# Tuning a minibinder against Skp

The target is the bacterial outer membrane chaperone Skp.

Target sequence: MKQLILLLALFCGTAFASHSQKYAYIDSDYILDNMPEYHDAKEQLDKFAERWQKEIQERYKQIKERKDEFLRVEAILPDEEREQRKKEIENMESEALEMQQLRFGVNGDLFAKRKELIEPIQDRVFEALKKVASNRNFAFVFDKANQSNLIFADPKYDISKMVMRELGITEQ

Starting binder sequence: SVKELVENMYKEVAEMGLSEDVKNKAFNQIYLLAKMAEAGFITEEELKELFEMLFEVLREIKEKQ

In silico complex, binder last:
């Protein structure tokens, strides 16, 4: 009698745990692609990247010009002046690398611009997702965006359109 | 920790030599997955598995360049 009651309790417990397996996913690329503010923010971010790439390209152009001049006269320079010009070129190269890291490195200027321009939009998507998940009692939610080929997810659990509806955006 | 996983993932992606467009999309996904983990929608272990999957996709993209 006790063993049968224990077995029934274990079975009922596992059935309830299985019943609480409500999961959903979103495709964040699809959602963002349908948000006009994302396209505006992405365009602004691309303009900063282009401007800073051109600044760095100009620095490397000037380095090349200084190196070409040095090669032309290197053999006839006094030793002290030859070493001074080498050091100037090395300093220009160091500064260009430093600028490239400042602009495009991890935690650099472009990364900071991304946080300024893009993350508020993603916060709106996430807040809409939280509201949809709460209203439908989803316990497990993830984003499959660029991983479609690696994640074989059943389309019936895709809540991207529900999230878009919560954001007040429509497919075009 | 979730914070350490996220910081390491940003660094690894930044160092892969990806185009800016691909890198930006990867950062979008890292941010949103981090928010989901912080909210309890996914566990730290699940976040780690999703980051490993993302990294494999990015490696494949890099090799096709």
């Amino acid at each position: 009698m006790k063993q049968l009651i224990l077995l029934l309790a274990l079975f009922c417990g596992t059935a309830f745990a299985s019943h609480s397996q409500k999961y959903a996913y979103i495709d964040s690329d699809y959602i963002l692609d349908n948000m006009p503010e994302y396209h505006d923010a992405k365009e602004q971010l691309d303009k900063f990247a282009e401007r800073w790439q051109k600044e760095i390209q100009e620095r490397y152009k000037q380095i090349k010009e200084r190196k070409d001049e040095f090669l032309r006269v290197e053999a006839i320079l006094p030793d002290e002046e030859r070493e001074q010009r080498k050091k100037e070129i090395e300093n220009m190269e160091s500064e260009a690398l430093e600028m490239q890291q400042l602009r495009f490195g991890v935690n650099g200027d472009l990364f900071a611009k991304r946080k300024e321009l893009i993350e508020p939009i993603q916060d709106r998507v996430f807040e809409a997702l939280k509201k949809v998940a709460s209203n439908r009692n989803f316990a497990f939610v993830f984003d499959k965006a660029n991983q479609s080929n690696l994640i074989f997810a059943d389309p019936k659990y895709d809540i991207s359109k529900m999230v878009m509806r919560e954001l007040g955006i429509t497919e075009q | 920790s979730v914070k350490e996983l996220v910081e390491n993932m940003y660094k690894e992606v930044a160092e892969m030599g990806l185009s800016e467009d691909v890198k930006n999309k990867a950062f979008n996904q890292i941010y949103l997955l981090a928010k989901m983990a912080e909210a309890g929608f996914i566990t730290e272990e699940e976040l780690k598995e999703l980051f490993e999957m993302l990294f494999e996709v990015l490696r494949e993209i890099k090799e096709k360049q």

Every structure and every change in binding here comes from prediction, not measurement.

## Trial 1

Is the Ala14Gln + Glu20Tyr variant predicted to bind more tightly than the starting design? Yes, and it becomes the incumbent, the best design so far. In the binder's first helix, Gln14 keeps alanine's contact with Skp's Val106 and adds a hydrogen bond to the Gly105 backbone. In the second helix, Glu20 lay against Skp's Phe104, whereas tyrosine meets Ala49 and Leu110 and hydrogen-bonds to Asp46 and the Leu45 backbone. Its ring and hydroxyl plausibly suit this mixed patch, though either swap could supply the gain.

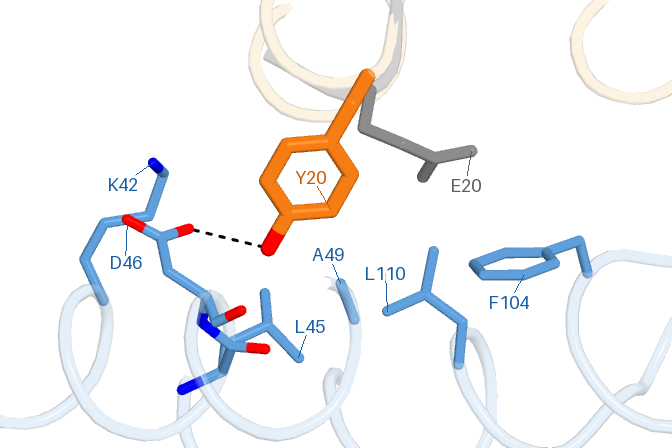
Glu20Tyr near Skp's Asp46, Ala49 and Leu110, with the old side chain gray, the new one orange and target residues blue. The close-ups each come from a single predicted structure, whose polar contacts are dashed; a bond that most other predictions lack is treated as absent in the text.

## Trial 2

Does Leu33Arg + Met36Leu make the binder stick better? Yes, predicted binding improves, and both second-helix swaps carry forward. Leu33 only grazed Skp's Asp143, while arginine hydrogen-bonds to its backbone and brings a complementary charge. Leu36 keeps only Skp's Val141 from methionine's broad, mostly greasy footprint, so the contacts explain the gain incompletely.

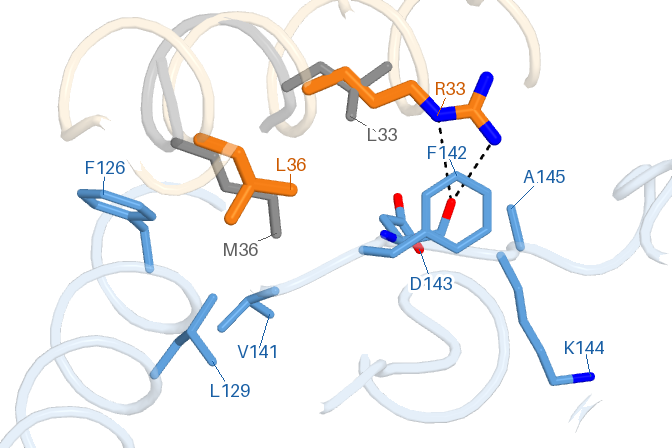
Leu33Arg + Met36Leu beside Skp's Phe126, Val141 and Asp143.

## Trial 3

How does Asp21Glu + Lys35Asp compare with the incumbent in predicted affinity? It falls far short. The old second-helix residues form salt bridges with Skp's Lys42 and Asp123, respectively. Asp35 might repel that aspartate, but the variant cannot be placed reliably, leaving its contacts unknown.

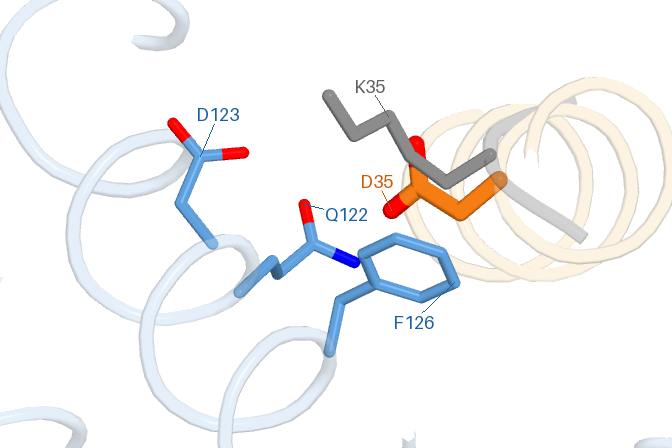
Lys35Asp, overlaid on the earlier design's pose, near Skp's Gln122, Asp123 and Phe126.

## Trial 4

Does Asn28Tyr + Phe41Leu do anything to binding? Yes, it greatly weakens it in the prediction. The binder's Asn28, in the second helix, hydrogen-bonds to Skp's Tyr38 and Arg114, and its loop residue Phe41 rests on Skp's Phe126, Ala133 and Val141. Tyrosine may crowd the first site or leucine underfill the second, but no trustworthy arrangement emerges to tell us.

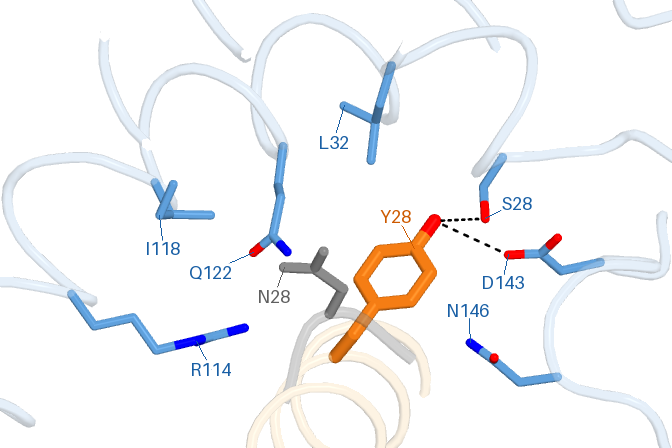
Asn28Tyr with Skp's Arg114, Ile118 and Gln122.

## Trial 5

Is Tyr20Val + Phe41Glu worth synthesizing for tighter binding? No, it is expected to bind far worse. Val20 touches Skp's Ala49, Phe104 and Leu110 but loses tyrosine's hydrogen bonds to Asp46. Glu41 leaves phenylalanine's hydrophobic patch and merely brushes Skp's Phe138, Ala139 and Phe140. Either loss could matter.

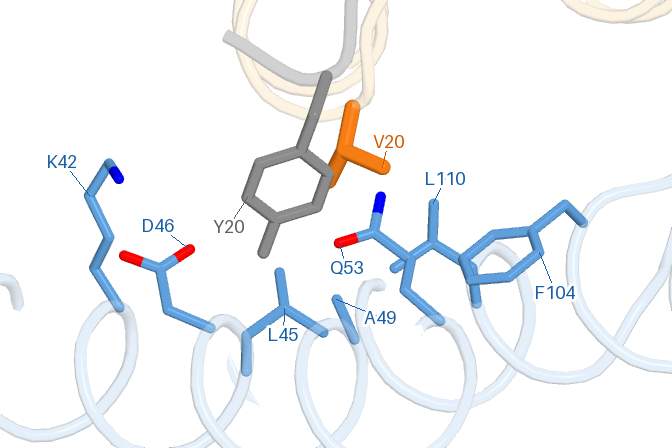
Tyr20Val among Skp's Asp46, Ala49, Phe104 and Leu110.

## Trial 6

After Leu32Met + Leu50Asn, does predicted binding go down? No, it goes up, making this the incumbent. In the second helix, Leu32 touched Skp's Phe126 and Asp143; methionine keeps Asp143 and reaches Ile26, Ser28 and Val125, perhaps because an unbranched chain fits better. In the third helix, Asn50 gives up leucine's contact with Skp's Phe142 and scarcely meets Asn146. Neither swap's contribution is isolated.

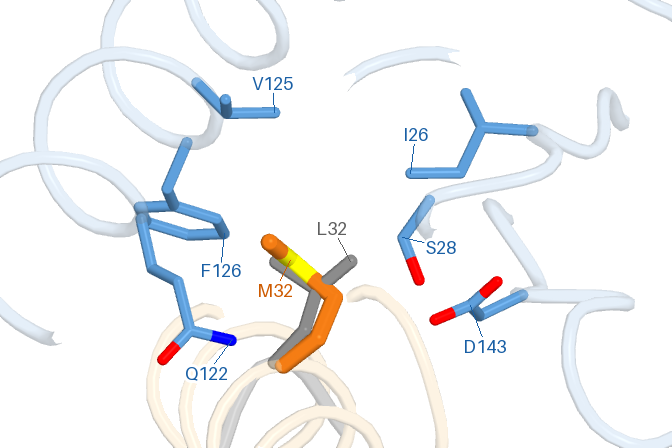
Leu32Met beside Skp's Ile26, Ser28, Val125 and Asp143.

## Trial 7

Does Arg33Leu + Phe41Tyr bind more tightly than the incumbent? No, about as tightly by prediction, so neither swap is kept. Tyr41 preserves phenylalanine's packing and its backbone hydrogen bond with Skp's Val141, suggesting that either ring serves. Leu33 loses arginine's hydrogen bond and salt bridge with Skp's Asp143, at no evident net cost.

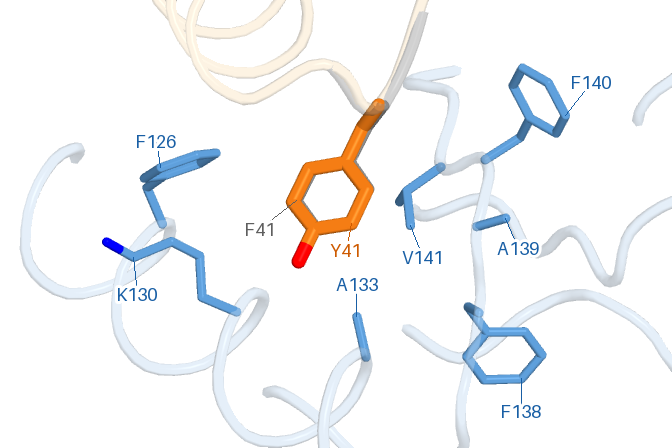
Phe41Tyr against Skp's Phe126, Ala133 and Val141.

## Trial 8

Would Arg33Leu + Arg59Lys improve the binder's grip? No, computed binding stays roughly where it was, and the incumbent stands. Leu33 trades the bonds to Skp's Asp143 for contact with Skp's Asn146. Position 59, in the binder's third helix, makes no lasting contact with the target as either arginine or lysine. Again, the salt bridge looks dispensable.

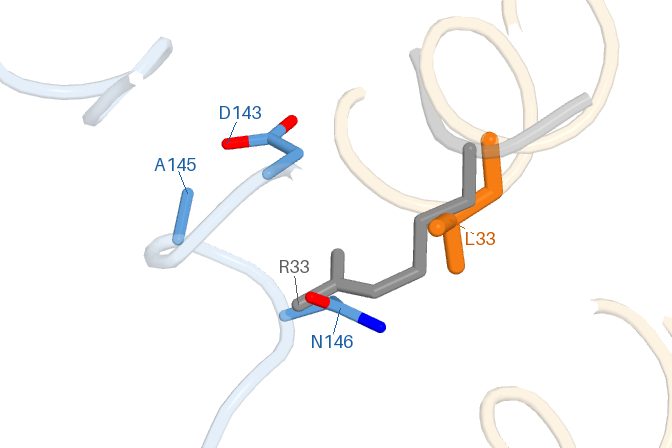
Arg33Leu near Skp's Asp143, Ala145 and Asn146.

## Trial 9

Where does Tyr10Lys + Lys35Ala stand in predicted affinity? It closely matches the incumbent, which stays. Lys10, in the first helix, leans on Skp's Phe111 as tyrosine did, presumably through its hydrocarbon stem. Ala35 still touches Skp's Phe126 but loses lysine's salt bridge to Asp123. Losing that bridge alone therefore seems unlikely to explain trial 3.

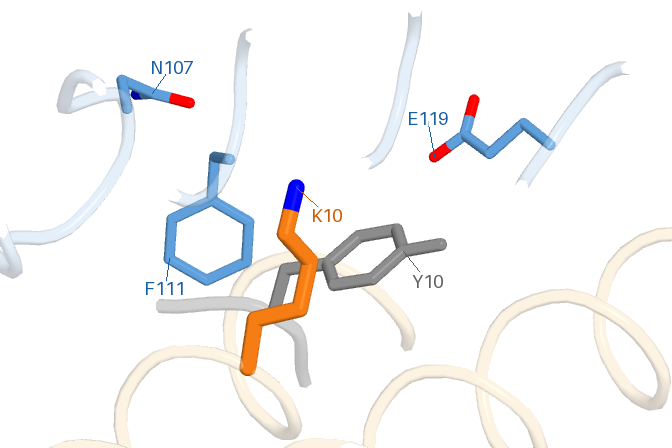
Tyr10Lys with Skp's Asn107, Phe111 and Glu119.

## Trial 10

Does Arg33His + Lys35Ala change binding at all? Not really: the pair is predicted to be neutral and is set aside. His33 still contacts Skp's Asp143, and Ala35 Skp's Phe126, but the salt bridges to Asp143 and Asp123 disappear. Such charge pairs may earn little because water competes for them.

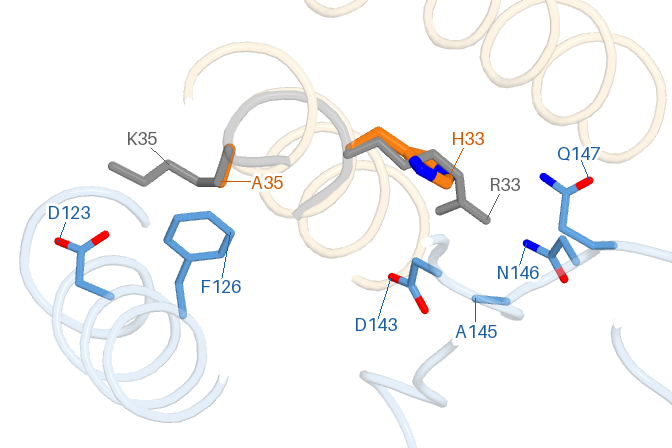
Arg33His + Lys35Ala beside Skp's Asp123, Phe126 and Asp143.

## Trial 11

If we want tighter binding, should we make Phe41Gln + Val57Ile? No, its predicted binding is much worse. Gln41 hydrogen-bonds to the backbone of Skp's Val141 but loses the ring's packing on Phe126, Ala133 and Val141. In the third helix, Ile57 only skims the target, as valine did, so the missing ring is the likelier cause.

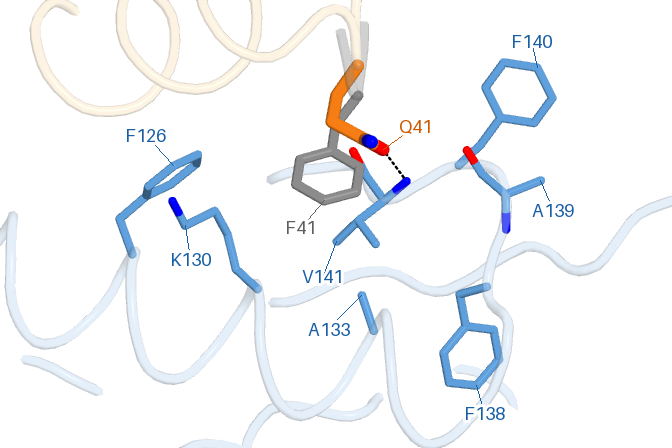
Phe41Gln near Skp's Phe126, Ala133 and Val141.

## Trial 12

Does binding drop after Gln14Tyr + Ala39Leu? Yes, modelled binding goes down. Tyr14 adds contact with Skp's Phe104 and Gly105 but forfeits the hydrogen bond that glutamine now makes to the Asn107 backbone. Leu39, in the second helix, keeps alanine's contact with Skp's Phe126 and adds Lys130. The binder's Tyr20 also loses its bonds to the target backbone, so the extra bulk may disturb the fit.

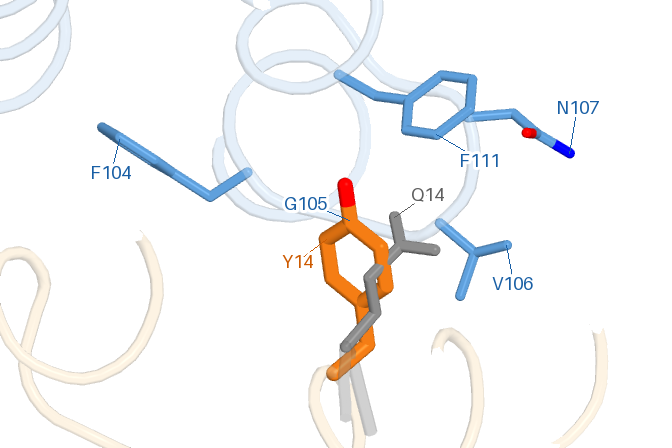
Gln14Tyr among Skp's Phe104, Val106, Asn107 and Phe111.

## Trial 13

Does Tyr20Glu + Phe41Glu hold Skp more tightly than the incumbent does? No, far less tightly, the prediction says. Glu20 loses tyrosine's network around Skp's Asp46, which may repel it, and hardly reaches Leu110. Glu41 hydrogen-bonds to the backbone of Skp's Val141 without replacing the ring's packing. The binder also shifts, and its Asp21 loses the salt bridge to Skp's Lys42.

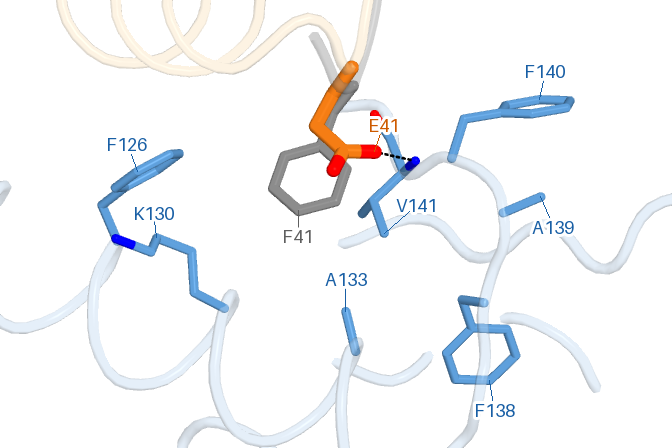
Phe41Glu with Skp's Phe126, Ala133 and Val141.

## Trial 14

Does Phe27Tyr + Met32Gln help the binder stick? No, it makes predicted binding far worse. Tyr27, in the second helix, retains phenylalanine's contacts with Skp's Phe111 and Arg114. Gln32 keeps only Skp's Ser28, losing Ile26, Val125 and Asp143. A polar amide probably suits this partly greasy site poorly, although the new hydroxyl on Tyr27 could also contribute.

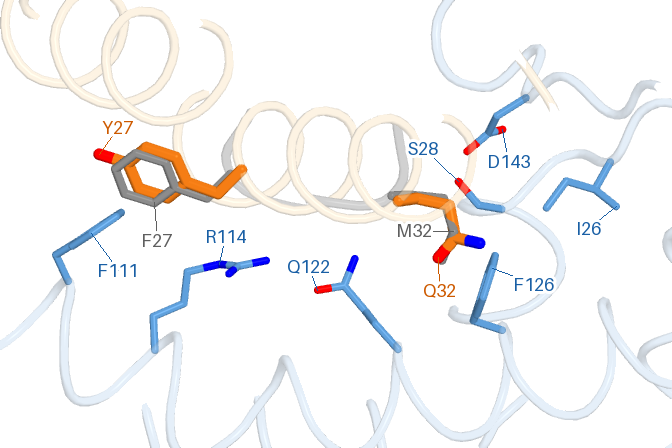
Phe27Tyr + Met32Gln near Skp's Ile26, Ser28, Phe111 and Arg114.

## Trial 15

How does the computed affinity of Gln14Met + Leu36Met compare? It is about level with the incumbent, which remains. Met14 keeps contact with Skp's Val106 and Phe111 without the Asn107 hydrogen bond, so that bond alone probably does not explain trial 12. Met36 adds Skp's Phe126, Leu129 and Asp143 to leucine's Val141 and Phe142, yet the wider footprint brings no net gain.

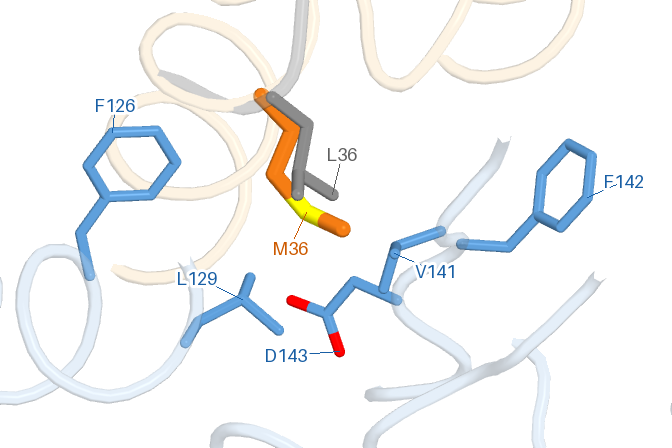
Leu36Met beside Skp's Phe126, Leu129, Val141 and Phe142.

## Trial 16

Is Tyr20Met + Phe41Ile worth making for a tighter complex? No, it is expected to bind much worse. Met20 touches Skp's Asp46 and Ala49 without tyrosine's hydrogen bonds. Ile41 retains Skp's Phe126 and Val141 but loses Ala133 and the backbone hydrogen bond. Hydrophobicity alone appears insufficient at one or both positions.

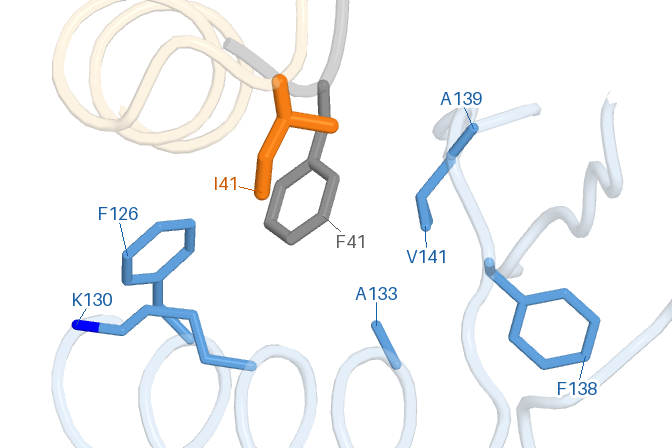
Phe41Ile against Skp's Phe126, Ala133 and Val141.

## What Skp wants from a binder

The best design is the incumbent from trial 6, carrying Ala14Gln + Glu20Tyr + Leu32Met + Leu33Arg + Met36Leu + Leu50Asn. It is predicted to bind far better than the start, with a confidently modelled interface.

Final binder sequence: SVKELVENMYKEVQEMGLSYDVKNKAFNQIYMRAKLAEAGFITEEELKENFEMLFEVLREIKEKQ

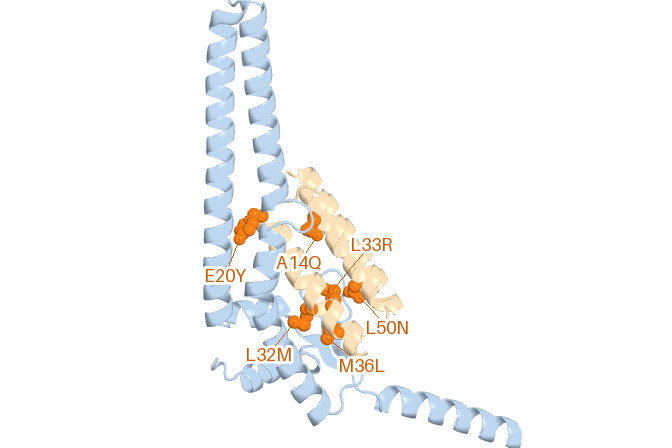
The final complex, with Skp pale blue, the binder pale orange and side chains that differ from the start as orange spheres.

The predictions favor an interface carried by the binder's second helix and the following loop, especially positions 20, 32 and 41. Because swaps come in pairs, each preference is an inference. Position 41 appears to need an aromatic ring, phenylalanine or tyrosine, against Skp's Phe126, Ala133 and Val141. Position 32 favors a flexible hydrophobic chain, with methionine reaching Skp's Ile26 and Val125. Position 20 favors tyrosine, which both packs and hydrogen-bonds around Skp's Asp46, though every trial removing it also removes the binder's Phe41.

Binder positions 10, 33 and 36 look more forgiving, position 14 accepts glutamine or methionine, and position 35 accepts lysine or alanine. The predictions argue against nonaromatic residues at 41, glutamine at 32 and giving up tyrosine at 20. More tentatively, they disfavor aspartate at 35, tyrosine in place of the hydrogen-bonding Asn28, and added bulk at 14 and 39 together.